Designing a minibinder for a wheat glutathione S-transferase

The target is the C-terminal domain of a glutathione S-transferase from Triticum aestivum.

Target sequence: DIKTKGLDLQIANIVCSSIQPLQGYGVIGLHEGRLSPDESLEVVQRYIDKGFRAIEKLLDGCDSKYCVGDEVHLGDVCLAPQIHAAINRFQIDMTKYPILSRLHDAYMKIPAFQAALPQNQPDAPS

Starting binder: SEEEQLELMIRIPYRMDAVIGDTDPDSRKYRLDQIEKEINKIDTDKEFYKEAKEFFKERLKELRKR

Here is the predicted structure of the unmutated complex.
């Protein structure tokens, strides 16, 4: 429980405080003309890869249904949107991350996770 | 309900990701204010919800520093 809570928070922080800000840097660089589209994509992919590999290492040997057990926790809440963005915005090949691939499959079976997808939100752009 | 709370909590990181790349200060402020309203809707009657709410409040503070 203390170990489980620590791992859960660590995963949430990698996504929300490491990957997201760094991928934002690449996106802003493109919008402000400092990076070409290819440079922006490469930079973002590199930051996502680093974060996903760190999470894969933290979860090595874990066979639970979700990231820290068989119930959804904060790490899962943060991971699901990050994996979706990685696939749909940044062309990440998830076959490189077998644990995260398994988690993504599990998340997509949950109705709330599907309802929260950007295209399904009440104010989603068409 | 538990489904509604889970959906709310998952929606927040999606919206935070969208705001990180927004370079228009007025649009960014509006989106952060909307995210704050959503965070405030998270119930605190389960430990999981309470922990998530506090985590997102701290993350919001960091986003507002930019």
């Amino acid at each position: 429980d203390i170990k489980t809570k620590g791992l859960d928070l660590q995963i949430a922080n990698i996504v929300c405080s490491s990957i997201q800000p760094l991928q934002g840097y690449g996106v802003i660089g493109l919008h402000e003309g400092r990076l070409s589209p290819d440079e922006s994509l490469e930079v973002v992919q590199r930051y996502i890869d680093k974060g996903f590999r760190a999470i894969e290492k933290l979860l090595d040997g874990c066979d639970s249904k979700y990231c820290v057990g068989d119930e959804v926790h904060l790490g899962d809440v943060c991971l699901a949107p990050q994996i979706h963005a990685a696939i749909n915005r940044f062309q990440i090949d998830m076959t490189k991350y077998p644990i995260l691939s398994r988690l993504h499959d599990a998340y997509m079976k949950i109705p709330a996770f599907q309802a929260a997808l950007p295209q399904n939100q009440p104010d989603a752009p068409s | 309900s538990e489904e509604e709370q889970l959906e709310l909590m998952i929606r927040i990181p999606y919206r935070m990701d969208a705001v990180i790349g927004d370079t228009d200060p007025d649009s960014r402020k509006y989106r952060l204010d909307q995210i704050e309203k959503e965070i405030n809707k998270i119930d605190t009657d389960k430990e999981f919800y309470k922990e998530a709410k506090e985590f997102f409040k701290e993350r919001l503070k960091e986003l507002r520093k930019r």

Everything said here about structure and binding comes from computational prediction rather than measurement.

1. We begin with K29R, in the binder's second helix, where the lysine makes no lasting contact with the target. The calculation is indifferent to the substitution. The arginine finds no steady partner either, so one positive side chain replaces another away from the interface. The starting design remains our reference.

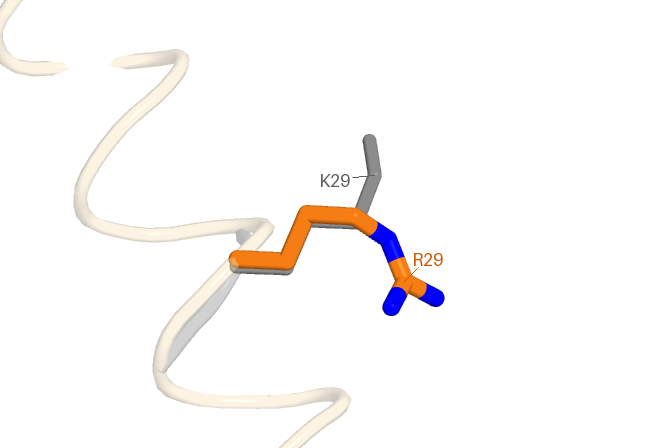
K29R, with no target residue near enough to draw; in the close-ups, old side chains are gray, new ones orange and target residues blue. In every panel, a dashed line is a polar contact in that particular model; some don't hold up in repeat predictions, and the text doesn't count them.

2. Now take E7R, R15S and F55Y. In the first helix, E7 lies against target A115 and A116, while R15 hydrogen-bonds to target Q121 and forms a salt bridge with D123. In the third, F55 covers target L9, A12, C16 and L74. Predicted stability is about the same, and the reference stays. R7 keeps the alanine contacts, S15 loses its partners, and Y55 adds hydrogen bonds to target N13 and the A12 backbone. Gains may offset losses, or these polar contacts may matter little.

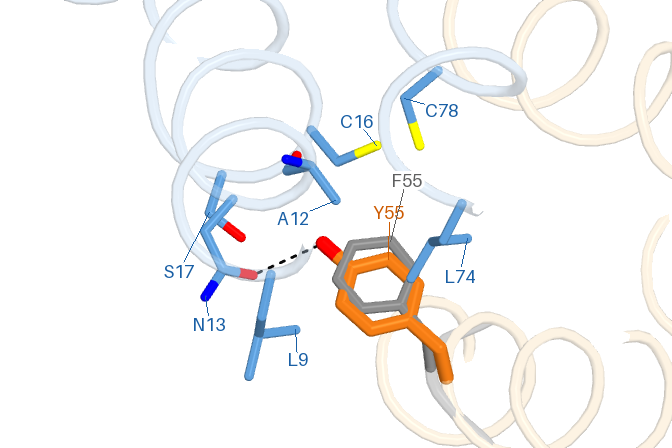
F55Y, with target L9, A12, N13, C16 and L74.

3. Here we have L6V, I10Y and F55I. Binder L6 rests on target A112 and F113, I10 on V77, P81, F113 and A116, and F55 on the patch around L74. The variant is predicted to destabilize the complex severely and is dropped. It has no reliable binding geometry, so we cannot read its contacts. Shrinking two hydrophobic side chains while enlarging another plausibly spoils the fit, but we cannot single out a cause.

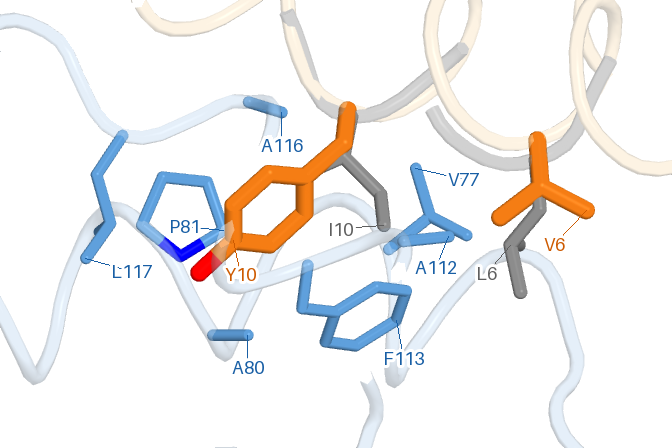
I10Y and L6V, with target V77, P81, A112, F113 and A116.

4. I20V shortens a side chain in the binder's first helix that touches target Q20 and G24. Predicted stability hardly moves, and we keep the reference. Valine still reaches G24 but loses Q20, suggesting that this contact contributes little.

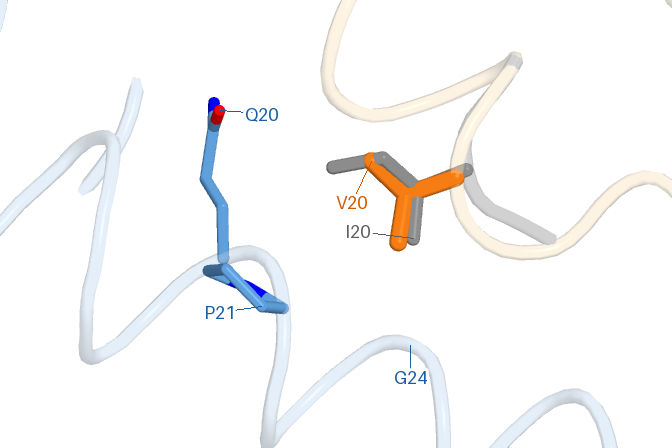
I20V, with target Q20, P21 and G24.

5. This variant combines D17L, F55Y and R59M. Binder D17 hydrogen-bonds to target Q23 and pairs with R89, F55 sits on the L74 patch, and R59 lies along target C16, bonding to its backbone. The calculation neither favors nor disfavors the set, so the reference holds. L17 settles against target Q20, P81 and Q82, Y55 again bonds to A12 and N13, and M59 stays on C16. The salt bridge appears replaceable, at least when other contacts are gained.

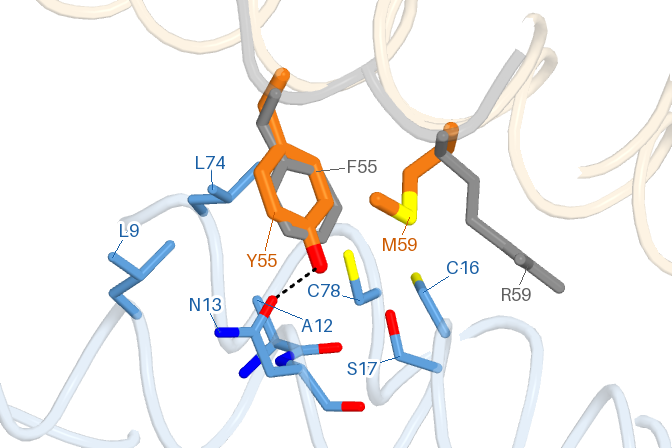
F55Y and R59M, with target L9, A12, N13, C16 and L74.

6. Consider I10V, D17E and R66Q. Binder I10 occupies the hydrophobic patch around target V77 and F113, D17 engages Q23 and R89, and the terminal R66 only grazes target P21. No real change in stability is predicted, and nothing carries forward. V10 and E17 keep their predecessors' partners, with E17 also touching target Q20, while Q66 has no steady contact. That fits with largely conservative chemistry.

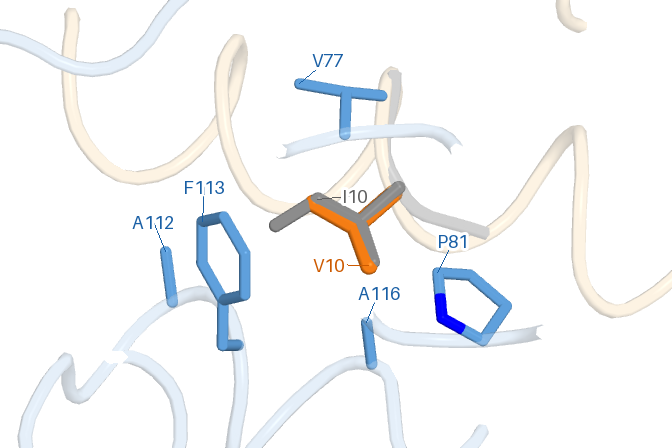
I10V, with target V77, P81, F113 and A116.

7. F48Q, E51I and R59M all fall in the binder's third helix. F48 leans on target V72, H73 and L74, E51 forms a salt bridge with K5, and R59 contacts C16. This combination is disfavored by the calculation and set aside. Q48 exchanges its packing for a hydrogen bond to target E71, I51 merely rests against K5, and M59 keeps C16. Since R59M was tolerated in variant 5, the loss of nonpolar surface at 48 is a reasonable suspect, though the salt bridge goes too.

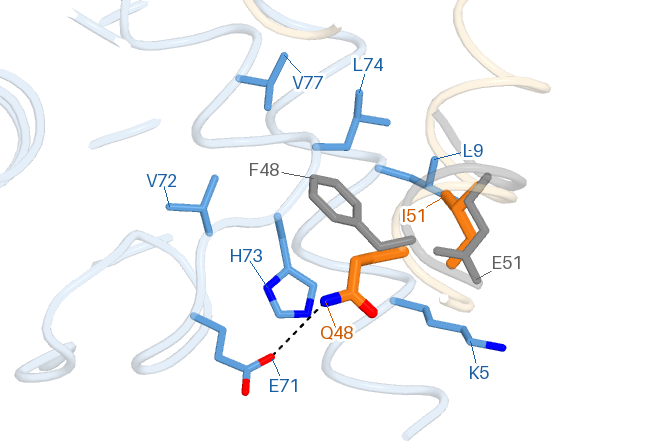
F48Q and E51I, with target K5, E71, V72, H73 and L74.

8. We return to the first helix with E3K, R11I and D17G. Binder E3 brushes target A112, R11 lies against Q121, and D17 holds Q23 and R89. Together they are predicted to destabilize the complex, leaving the reference in place. K3 remains marginal and I11 adds target A116, but G17 hardly reaches the target, and binder E7 and Y14 both lose A116. Unlike leucine, glycine offers nothing in place of the lost polar contacts, and it may also loosen the helix.

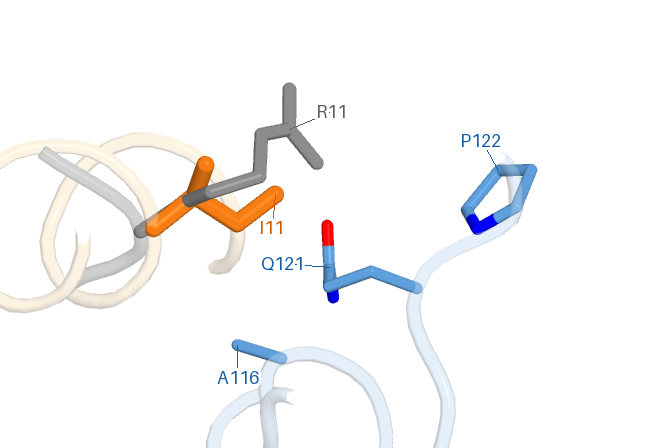
R11I, with target A116, Q121 and P122.

9. Next come P13V, G21M and R59Y. Binder P13 touches target P81 and makes a backbone hydrogen bond to Q20, G21 only skims target V27, I28 and H31, and R59 sits on C16. The variant is predicted to stabilize the complex and becomes the reference. V13 keeps proline's contacts and adds target V77 and C78. M21 reaches V27, R89 and F90, while Y59 covers C16 and P21 and hydrogen-bonds to Q20. Broader packing is a likely reason, and removing a proline may make the helix more regular, but we cannot divide the credit.

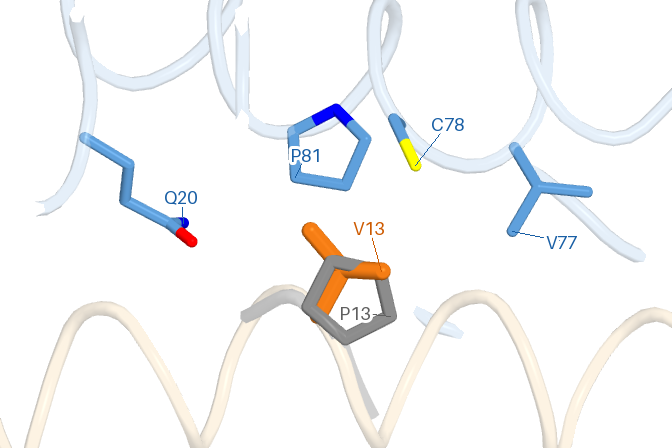
P13V, with target Q20, V77, C78 and P81.

10. On this new reference we make M21G, F48L and A52G. Binder M21 meets target V27, R89 and F90, F48 meets H73 and L74, and A52 is just within reach of L74. The calculation shows no clear preference, so the reference is unchanged. G21 gives up methionine's packing, L48 retains phenylalanine's partners, and G52 stays marginal. We can infer that M21 is not essential to the previous gain, and that position 48 needs nonpolar character more than an aromatic ring.

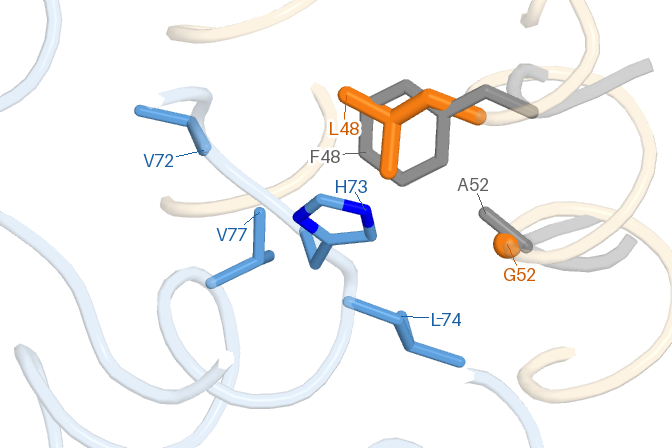
F48L and A52G, with target V72, H73, L74 and V77.

11. L6N, M9A and I10L cluster in the first helix. Binder L6 now contacts target V72 as well as A112 and F113, M9 grazes V77, and I10 fills the patch beside it. The calculation strongly disfavors this variant, and we discard it. A9 touches V77 and L10 keeps isoleucine's partners, but N6 loses F113 and scarcely meets the others. A polar amide on this hydrophobic surface is the most visible problem, though it is not tested alone.

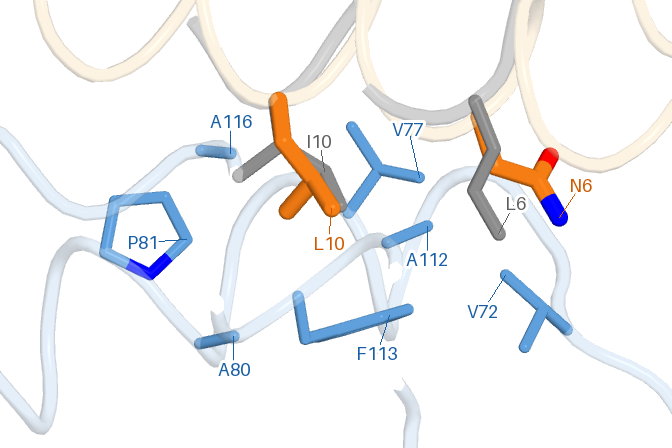
I10L and L6N, with target V72, V77, P81, A112 and F113.

12. What about E7G, Y14R and M16Q? Binder E7 lies over target A115 and A116, Y14 spans P81, H84, A116, L117 and P118, and M16 lightly touches Q20. The set is predicted to destabilize the complex and is not kept. G7 and Q16 make only faint contact. R14 bonds to the target's A116 backbone and lies along P118 and Q121, but leaves P81, H84 and L117. Losing the ring's broad coverage and the side chain at 7 could each contribute.

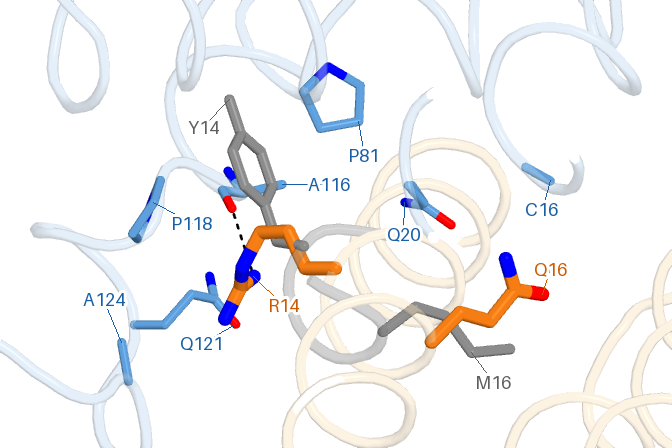
Y14R and M16Q, with target C16, Q20, A116, P118 and Q121.

13. We try E3I, L6I and A52L. In the reference, E3 rests on target A112, L6 on V72, A112 and F113, and A52 barely reaches L74. A large destabilization is predicted, so the reference stands. I3 drifts from A112, I6 loses V72, and L52 presses on L74, which binder F48 no longer contacts. These modest shifts do not fully explain so large an effect. Position 6 may need leucine's shape, or the bulkier residue at 52 may crowd its neighbors.

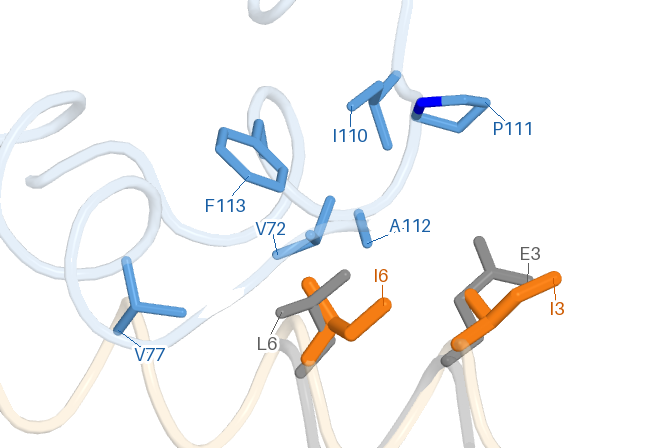
L6I and E3I, with target V72, A112 and F113.

14. F56K is a single substitution in the third helix, where the phenylalanine sits against target L74. It is disfavored by the calculation, and F56 stays. Lysine only brushes target L74 and V77, and binder V13 loses V77 and C78. A flexible, charged side chain probably suits this hydrophobic spot poorly, and the ring may also support the packing nearby.

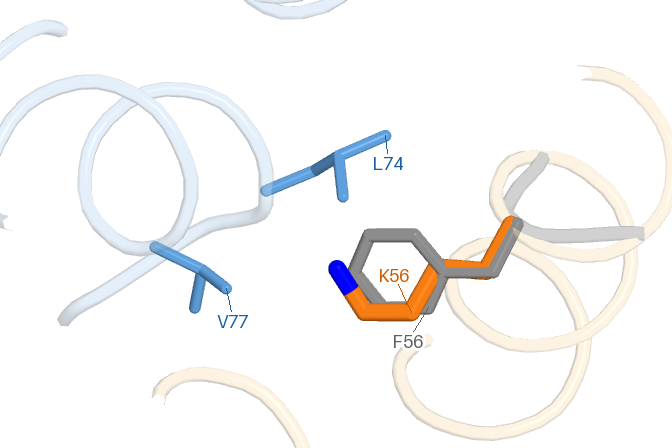
F56K, with target L74 and V77.

15. E7D removes one methylene from the binder glutamate that lies on target A115 and A116. The substitution is predicted to destabilize the complex, and we retain E7. Aspartate has the same charge but barely reaches the alanines, and binder L6 loses target F113. Since arginine was tolerated in variant 2, length seems to matter more than charge. Aspartate is also a poorer helix former.

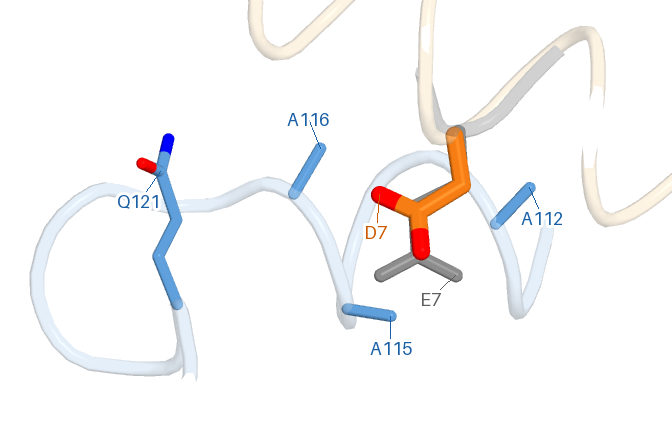
E7D, with target A112, A115, A116 and Q121.

16. E51R reverses the charge of the third-helix residue that pairs with target K5. Predicted stability is essentially unchanged, as is the reference. Arginine lies against K5 despite their like charges. The salt bridge therefore seems to be worth little, which strengthens our suspicion of F48Q in variant 7.

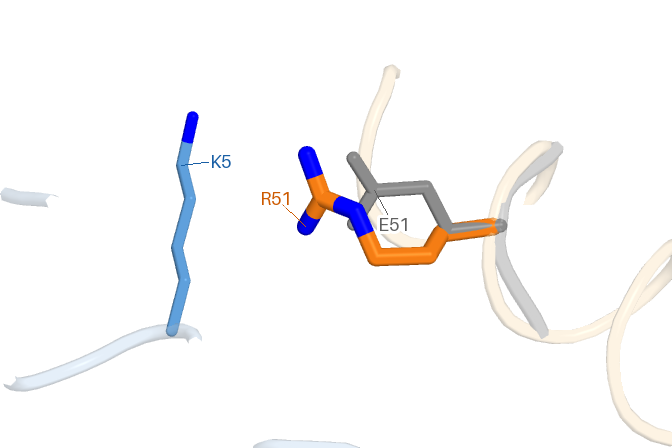
E51R, with target K5.

17. E3Q, Y14N and E51Q each introduce an amide. Binder E3 touches target A112, Y14 covers the surface from P81 to P118, and E51 pairs with K5. The calculation disfavors the combination, and it goes no further. Q3 keeps its contact, Q51 hardly meets K5, and N14 only grazes P81 and A116. Binder R11 and R15 also lose contacts with target Q121 and D123, respectively. Given the tolerance at 51, the missing tyrosine ring is the likeliest cause.

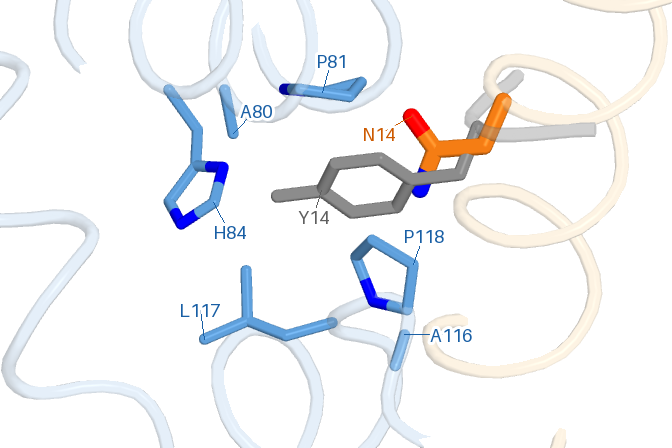
Y14N, with target P81, H84, A116, L117 and P118.

18. Now I10V is made by itself, trimming the side chain that sits on target V77, P81, F113 and A116. It is favored by the calculation and becomes the reference. Valine touches the same residues, so the contacts do not explain the gain. The smaller side chain may fit more comfortably now that binder V13 shares V77 and P81. In variant 6, with P13 and other accompanying substitutions, no benefit appeared.

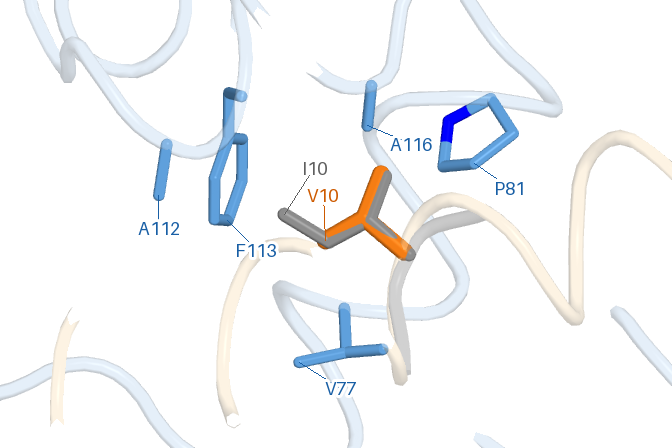
I10V, with target V77, P81, A112, F113 and A116.

That variant is the best overall, carrying I10V, P13V, G21M and R59Y. The calculation favors it strongly over the start and models its interface with confidence.

Final binder: SEEEQLELMVRIVYRMDAVIMDTDPDSRKYRLDQIEKEINKIDTDKEFYKEAKEFFKEYLKELRKR

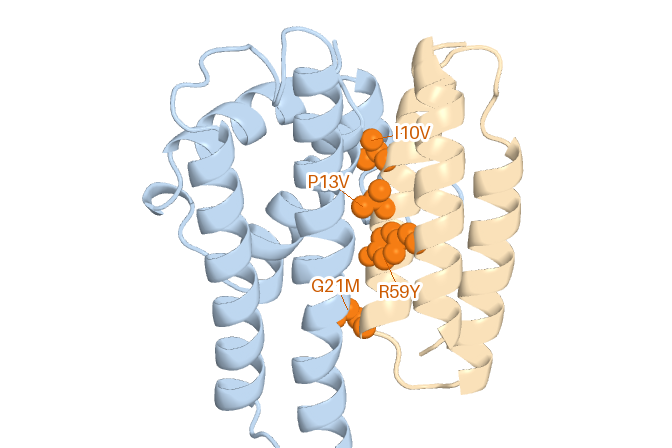
The final complex, with the target in pale blue, the binder in pale orange and side chains that differ from the start as orange spheres.

So what does this target want? The predictions favor closely fitted nonpolar contacts from the binder's first and third helices. In the first, they favor leucine at 6 against target V72, A112 and F113, a long side chain at 7 over A115 and A116, valine at 10 on the V77 and P81 patch, and tyrosine at 14 between P81, H84 and P118. In the third, they favor hydrophobic residues at 48, 55 and 56 around target L74, with leucine tolerated at 48 and tyrosine at 55. V13 and Y59 extend the packing near target C78 and C16, although they were favored only as a group with M21, which appears dispensable.

The salt bridges from binder positions 15, 17 and 51 seem negotiable. The predictions argue against aspartate at 7 and lysine at 56, each tested alone. From combined substitutions, they also caution against replacing L6 or Y14, putting glycine at 17, making 48 polar, or adding bulk at 10 or 52.